# Editing a minibinder against a DUF1905 protein

The surface in question belongs to a bacterial DUF1905 domain-containing protein. It consists mostly of β-strands and loops, with exposed hydrophobic side chains among polar and charged ones. A 70-residue helical minibinder covers it.

Target sequence: MTSCVQGHIWDRRKETTVLHKSPTKRFRVLLEKDEHSEATGIKIPFDVQKVFGSRARVPVRGTINGFPFRSSIFPMGGQHFMAVNKEVRAGADVKGGETITVVMQRDDEPRTVTPPLDFARALKANKAAQATWDKLSYTNRKEHVRAIEAAKRPETRQHRIERALAELAAGEKP

Starting binder: MNIFFAALRLIIFLLDKGEGLDPDIDSPLFYEKLRKVMEERMKRSPGGLSEEDFEEIYDQVKDEFKKELR

Here is the predicted structure of the unmutated complex.
């Protein structure tokens, strides 16, 4: 396949991964509204494991009555469900109680945390910290990066990097 | 409360965590356990659950689920 397969120009961070075209599902479904709030959502009317290859949360994107959205579908009690927030309702001009047309495909964008270059370099220089970092959850990795990037002064930033390394080298979670 | 709408409240809570949702707990077993605990707490709370209640239950179930993975 050429480097431009499926309209993707080569990007080092994604490039060995030409986006595999997941199935696109088009369906009509009742937009259900909670009796006591403005919350709305849909029940997914197909076998998510068969179509999208996962029984867990599946990130999705598509359109509702032509209006674009990105969201997630979640397994609950043997079905998958998707909330439809007020911004999407307003943009699609829909209300709870209406039947809507959904176009949906799996959104395969990676959920990774890339440490900034100075932190990444420090991790490489500290084998114990790197090992712990590689085992951390997404949330815990993101908390370390957020703390480091919130520092406005270089001295504070460096101190936070050193603190994160010490915690990671000790096997601590944030 | 309708079971769909209990699940809907939980899904909205999970979406608000957004990209910060811990991928290590992303499994049907976790979501089912979370839903069951949430439903039990809703039965005992006639005024409903607050945002703080959802956060507390989420943290509890997450910690228990991670211990079971060890």

Every structure and binding outcome here is computed, and none has been measured. Each trial edits the working design, meaning the best so far, and is compared with it. Edits always refer to the binder.

## The opening loop and the helices

### Trial 1: What does K36R do in helix 2?

Prediction: The variant ranks about the same, so the edit is not kept. Neither lysine nor arginine at this position touches the target steadily, and the swap preserves the positive charge.

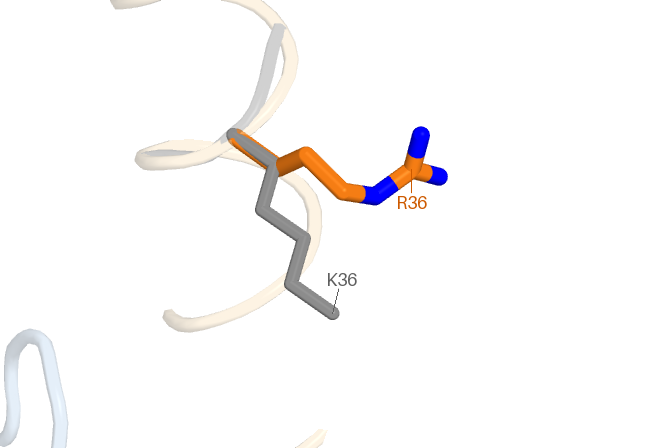
The K36R site, with the old side chain in gray and the new in orange; target residues, blue in these close-ups, are too distant to appear here. These views use one predicted model apiece and draw its polar contacts as dashes; the description keeps to bonds found in a majority of the models.

### Trial 2: How does the binder fare with N2S and F4R in the opening loop and I12E in helix 1?

Prediction: It ranks far worse, and the edits are dropped. The binder's Phe4 lies against target Glu32, Gly41, Ile42, Lys43 and Phe81, whereas Arg4 only grazes Asp34. Glu12 trades isoleucine's contact with target Ala39 for hydrogen bonds to Ser71 and the Ser72 backbone. Position 2 makes no steady contact either way. The binder shifts and its Leu8 leaves target Ala39 and Thr40, so the new polar bonds probably fail to repay the lost packing.

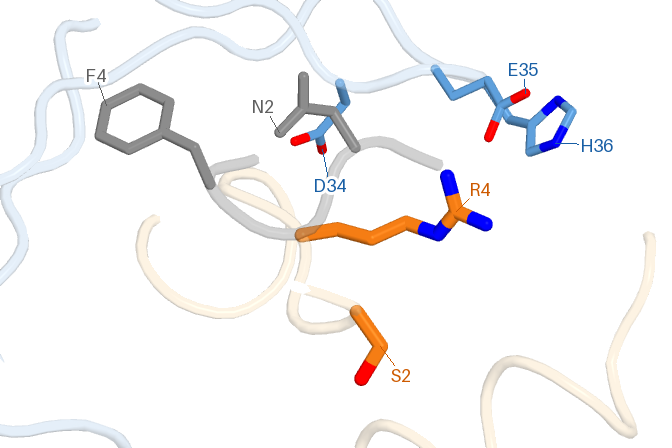
F4R and N2S with target Asp34, Glu35 and His36.

### Trial 3: What follows from F4H, L15T in helix 1 and G18W in the loop beyond it?

Prediction: The variant is much less likely to bind, by the model, and is set aside. No reliable pose emerges, so its contacts cannot be read. Histidine and threonine offer less hydrophobic surface than Phe4 and Leu15, the latter normally resting on target Ser72 and Phe74. Tryptophan also replaces a flexible glycine that has no steady target contact. Any of these could contribute.

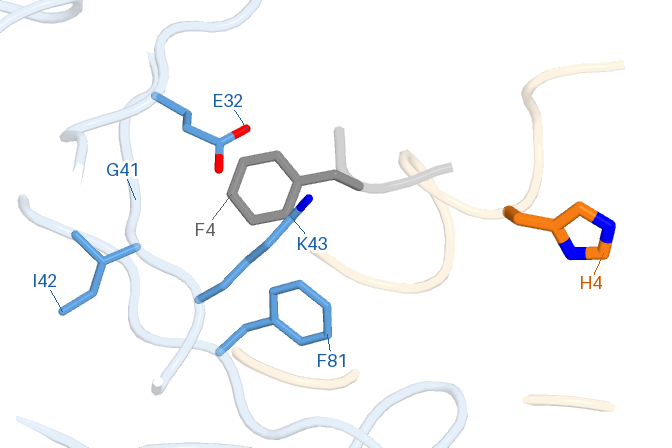
F4H, laid onto the working design's pose, with target Glu32, Gly41, Ile42, Lys43 and Phe81.

### Trial 4: What happens with A7M and I11F in helix 1, plus P23W in the following loop?

Prediction: Binding is predicted to diminish sharply, and none is kept. The binder's Ile11 touches target Phe74, Met76 and Phe81, but Phe11 loses Phe74. Met7 meets target Ala83 where alanine meets Met76, and position 23 stays free of steady contact. The pose shifts, taking binder Leu8 off target Ala39 and Thr40. The bulkier side chains may keep the helix from seating as before.

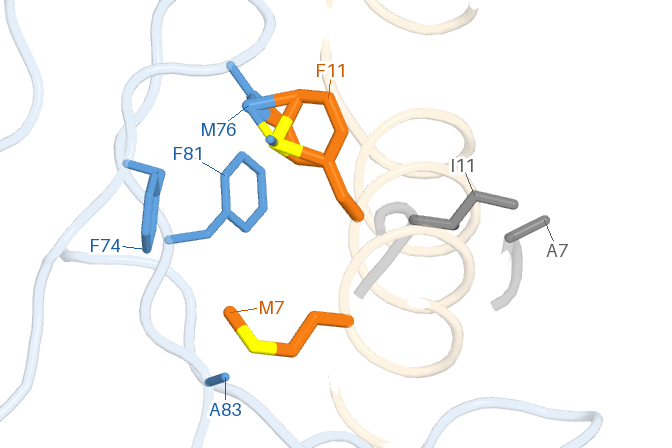
I11F and A7M with target Phe74, Met76, Phe81 and Ala83.

### Trial 5: What is the effect of F4A, L14Q in helix 1 and R35H in helix 2?

Prediction: These edits are expected to reduce affinity greatly and are discarded. Ala4 gives up the phenylalanine's broad contact and just brushes target Asp34. Gln14 loses leucine's hold on target Phe74, while His35 still touches Met76 as arginine does. In the shifted pose, binder Asp26 gains a salt bridge to target Arg57, but binder Leu10 and Ile11 leave Met76. Lost hydrophobic cover is a plausible cause.

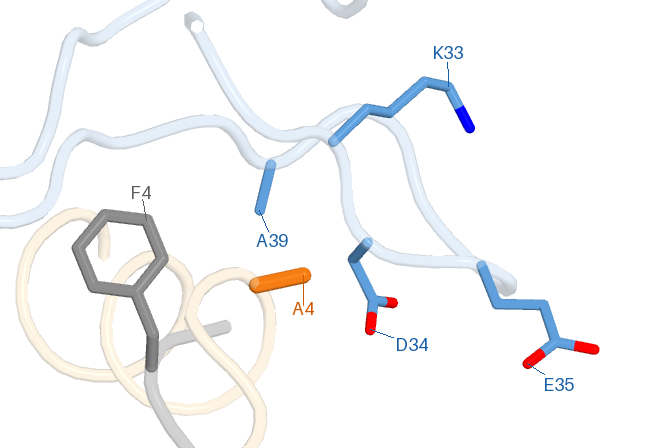
F4A with target Lys33, Asp34, Glu35 and Ala39.

### Trial 6: How do L15E, Y31H and K66E, one in each helix, play out?

Prediction: The variant is predicted to bind far worse, so the starting binder remains the working design. Glu15 only skims target Phe74, which Leu15 packs against. His31 keeps tyrosine's contact with target Pro75 but loses Phe74, and position 66 has no steady contact before or after. The binder moves, and its Leu10 and Ile11 again leave target Met76. Uncovering this hydrophobic patch may explain the drop, though no single edit can be blamed.

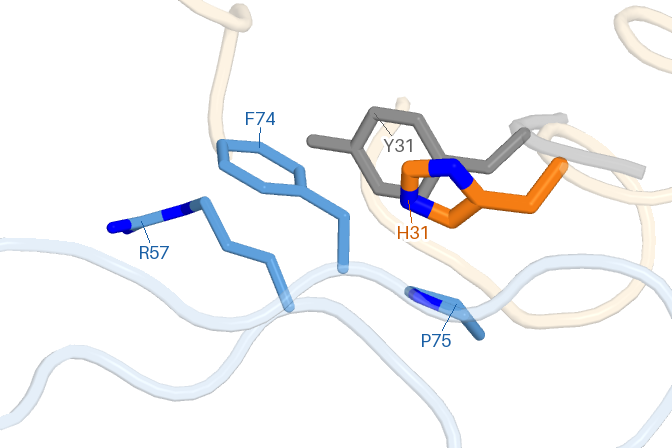
Y31H with target Arg57, Phe74 and Pro75.

## Helix 1 and the loops on either side

### Trial 7: What comes of L8F in helix 1, G20N in the following loop and P28E in helix 2?

Prediction: The variant ranks better and becomes the working design, with all three edits. The binder's Leu8 touches target Ala39, Thr40 and Ala83. Phe8 keeps Ala39 and Thr40 and spreads over Glu32, Asp34, Gly41, Ile42, Phe81 and Met82, taking over much of the surface that binder Phe4 now vacates. The backbone at binder positions 7 to 9 also hydrogen-bonds to target Asp34.

Asn20 loses glycine's backbone bond to target Thr139, and Glu28 only grazes Arg55, which proline rests on. The broad aromatic contact is thus the likeliest source of the gain, although it is not isolated.

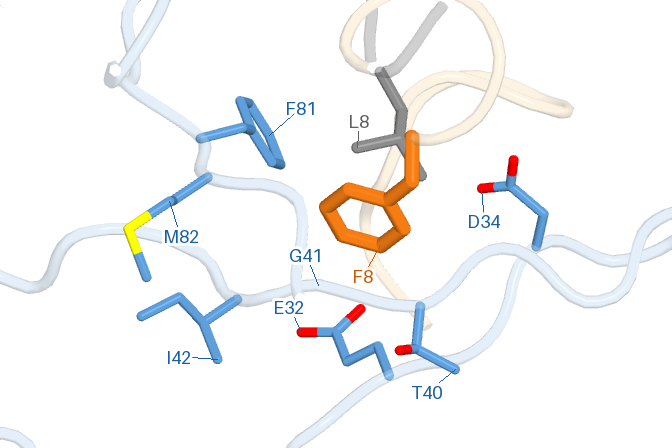
L8F with target Glu32, Asp34, Thr40, Gly41, Ile42, Phe81 and Met82.

### Trial 8: Where do N2Y and F5S in the opening loop, with E32N in helix 2, leave the binder?

Prediction: Its predicted binding is essentially unchanged, and the edits are not adopted. Ser5 exchanges phenylalanine's contact with target His36 for packing and a backbone-to-backbone bond with Glu35. Tyr2 loses asparagine's faint touch on target Glu32. Binder Asn32 bonds to the target's Gly77 backbone just as the glutamate does, which suggests that this contact needs no charge.

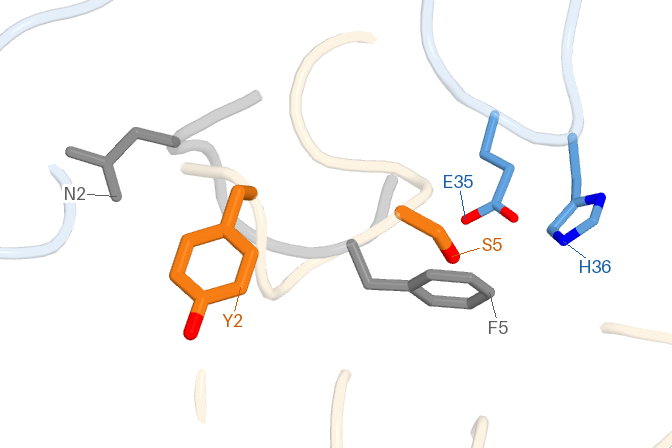
F5S and N2Y with target Glu35 and His36.

### Trial 9: What does I3W do in the opening loop?

Prediction: It makes binding less likely, by the model, and is rejected. The binder's Ile3 sits against target Lys43 and Phe81, whereas Trp3 lies on Glu32. Binder Phe4 regains target Phe81, but the backbone bonds from positions 7 to 9 to target Asp34 disappear. The large ring probably disturbs how the start of helix 1 sits.

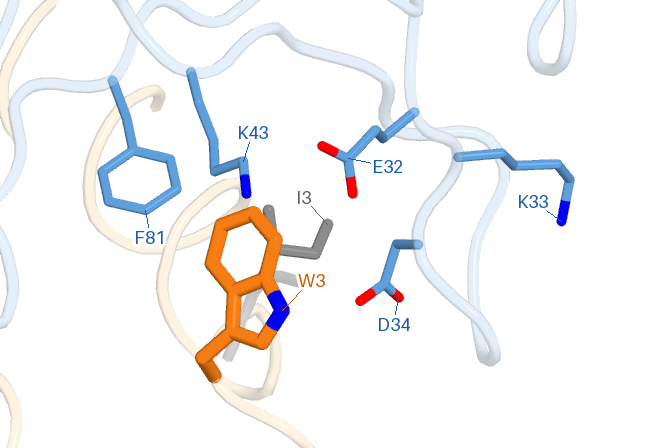
I3W with target Glu32, Lys33, Asp34, Lys43 and Phe81.

### Trial 10: What happens when F5G accompanies F8L and L15E in helix 1?

Prediction: The ranking holds about level, and the working design stays. Gly5 loses target His36 and scarcely reaches Asp34. Leu8 covers only target Asp34, Ala39 and Thr40, and the backbone bonds to Asp34 vanish as the pose shifts. Meanwhile Glu15, replacing leucine on target Ser72 and Phe74, hydrogen-bonds to Ser72 and forms a salt bridge with Arg111. A gain at one end of the helix may offset a loss at the other.

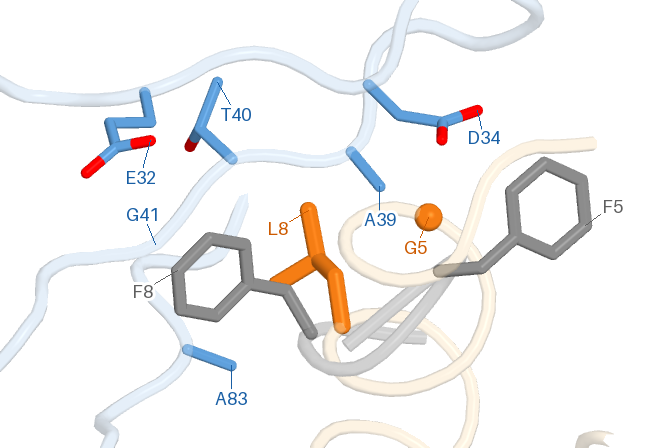
F8L and F5G with target Glu32, Asp34, Ala39, Thr40, Gly41 and Ala83.

### Trial 11: What does L15E do alone?

Prediction: It is expected to enhance affinity and joins the working design. Glu15 gives up leucine's contact with target Phe74 but lies against Ser71 and Ser72, bonds to the side chain and backbone of Ser72, and pairs with Arg111. A carboxylate appears to suit this polar, positively charged spot. The same edit lacks these bonds in trial 6, so its value probably depends on the surrounding residues and the pose.

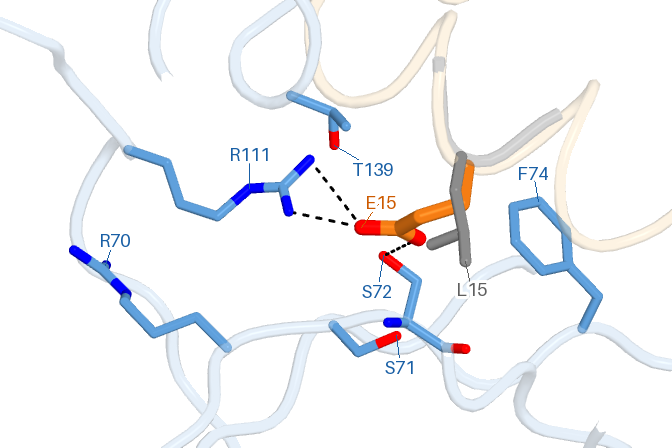
L15E with target Arg70, Ser71, Ser72, Phe74, Arg111 and Thr139.

## The edges of the interface

### Trial 12: What results from I3L and F4R in the opening loop, with E40K in helix 2?

Prediction: The variant ranks far worse and is not kept. The binder's Ile3 now rests on target Met76 and Phe81, but Leu3 only brushes Met76. Arg4, replacing a phenylalanine that no longer makes steady contact, forms a salt bridge with target Glu32 and touches Phe81. Position 40 has no steady contact in either form. The pose shifts, and binder Ala7 and Phe8 lose their backbone bonds to target Asp34, a likely part of the cost.

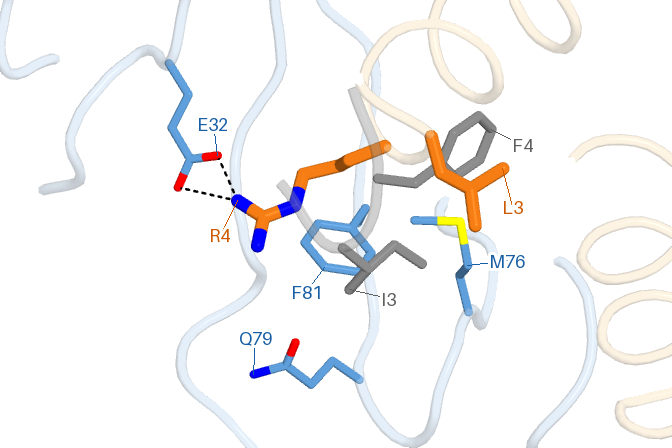
F4R and I3L with target Glu32, Met76, Gln79 and Phe81.

### Trial 13: How does F4R fare by itself?

Prediction: It is predicted to bind worse and is dropped too. Arg4 again reaches target Glu32 and Phe81, where Phe4 makes no steady contact. The binder shifts, its Phe8 leaves target Glu32, and the same backbone bonds to Asp34 break. The new salt bridge seems to come at the expense of a better arrangement. The steeper fall in trial 12 suggests that I3L, E40K or both add a further penalty.

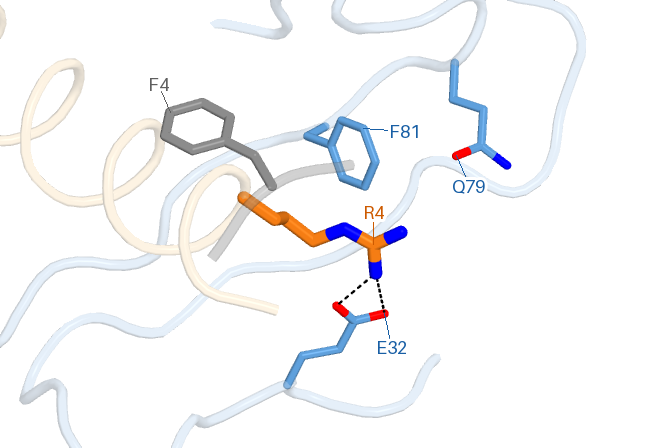
F4R with target Glu32, Gln79 and Phe81.

### Trial 14: What follows from E15Q, D26E in the loop before helix 2, and E28T?

Prediction: Together they are expected to reduce affinity steeply, and none is retained. Neutral Gln15 loses the bonds to target Ser72 and Arg111. Thr28 only grazes target Arg55, with which Glu28 now forms a salt bridge. Glu26 swaps aspartate's bond to the target's Arg57 backbone for a salt bridge with that residue. The pose also shifts, breaking backbone bonds to target Asp34. Removing acids that face arginines plausibly drives the loss.

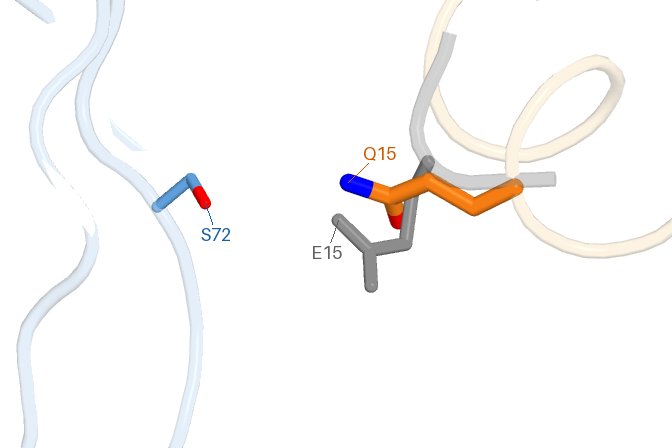
E15Q with target Ser72.

### Trial 15: What is the effect of I12L in helix 1, L21M in the following loop and E28R in helix 2?

Prediction: The variant is far less likely to bind, by the model, and the working design stands. No dependable pose is found, so contacts cannot settle why. In the working design, Ile12 touches target Ala39 and Ala83, Leu21 touches Phe74, and Glu28 pairs with Arg55. Arg28 could repel that arginine, and the other edits could alter the hydrophobic fit.

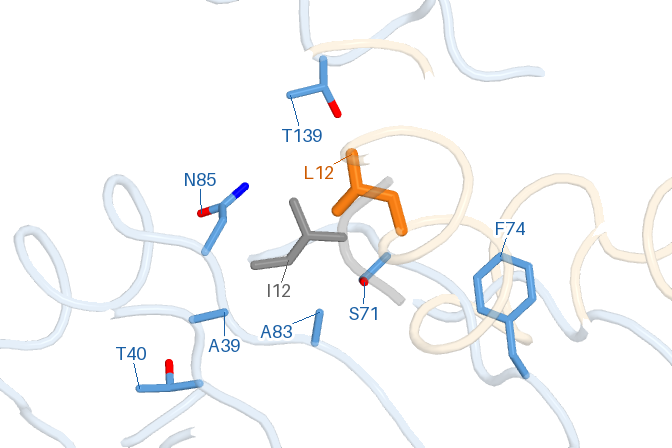
I12L, laid onto the working design's pose, with target Ala39, Thr40, Ser71, Phe74, Ala83, Asn85 and Thr139.

## What this target wants from a binder

The best design comes from trial 11 and carries L8F, L15E, G20N and P28E. It ranks better than the starting binder, and its interface is predicted with confidence.

Final binder: MNIFFAAFRLIIFLEDKGENLDPDIDSELFYEKLRKVMEERMKRSPGGLSEEDFEEIYDQVKDEFKKELR

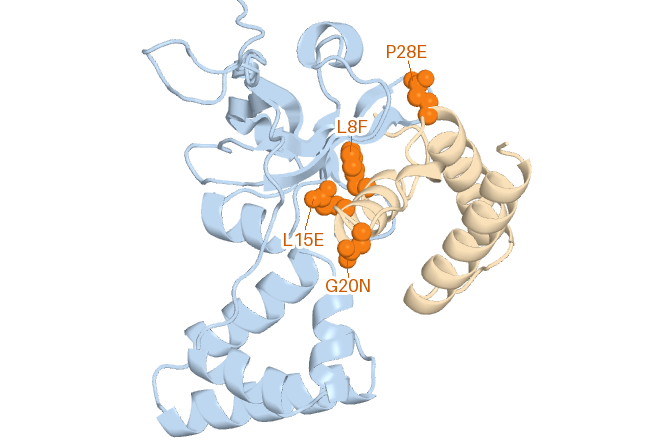
The final complex, with the target in pale blue, the binder in pale orange and side chains that differ from the start as orange spheres.

The predictions favor a hydrophobic center. Binder Ile3, Leu10, Ile11, Leu14, Leu21 and Tyr31 cover the patch formed by target Phe74, Met76 and Phe81, while Ile12 meets Ala39 and Ala83. Phenylalanine appears to suit position 8, spreading from target Ala39 to Ile42 and onto Phe81 while the neighboring binder backbone bonds to Asp34.

At the rim, they favor acids facing the target's arginines. Binder Glu15, which engages Ser72 and Arg111, is the only gain shown by an edit alone. Glu28 opposite Arg55 and Asp26 beside Arg57 fit the pattern, with less direct support. Binder positions 2, 5, 32 and 36 appear more tolerant.

The predictions argue against tryptophan at position 3 and arginine at position 4. Combined edits also caution against extra bulk at positions 7 and 11, uncovering target Phe74 and Met76, and removing the rim's negative charges. A new salt bridge is favored only when the rest of the interface stays seated.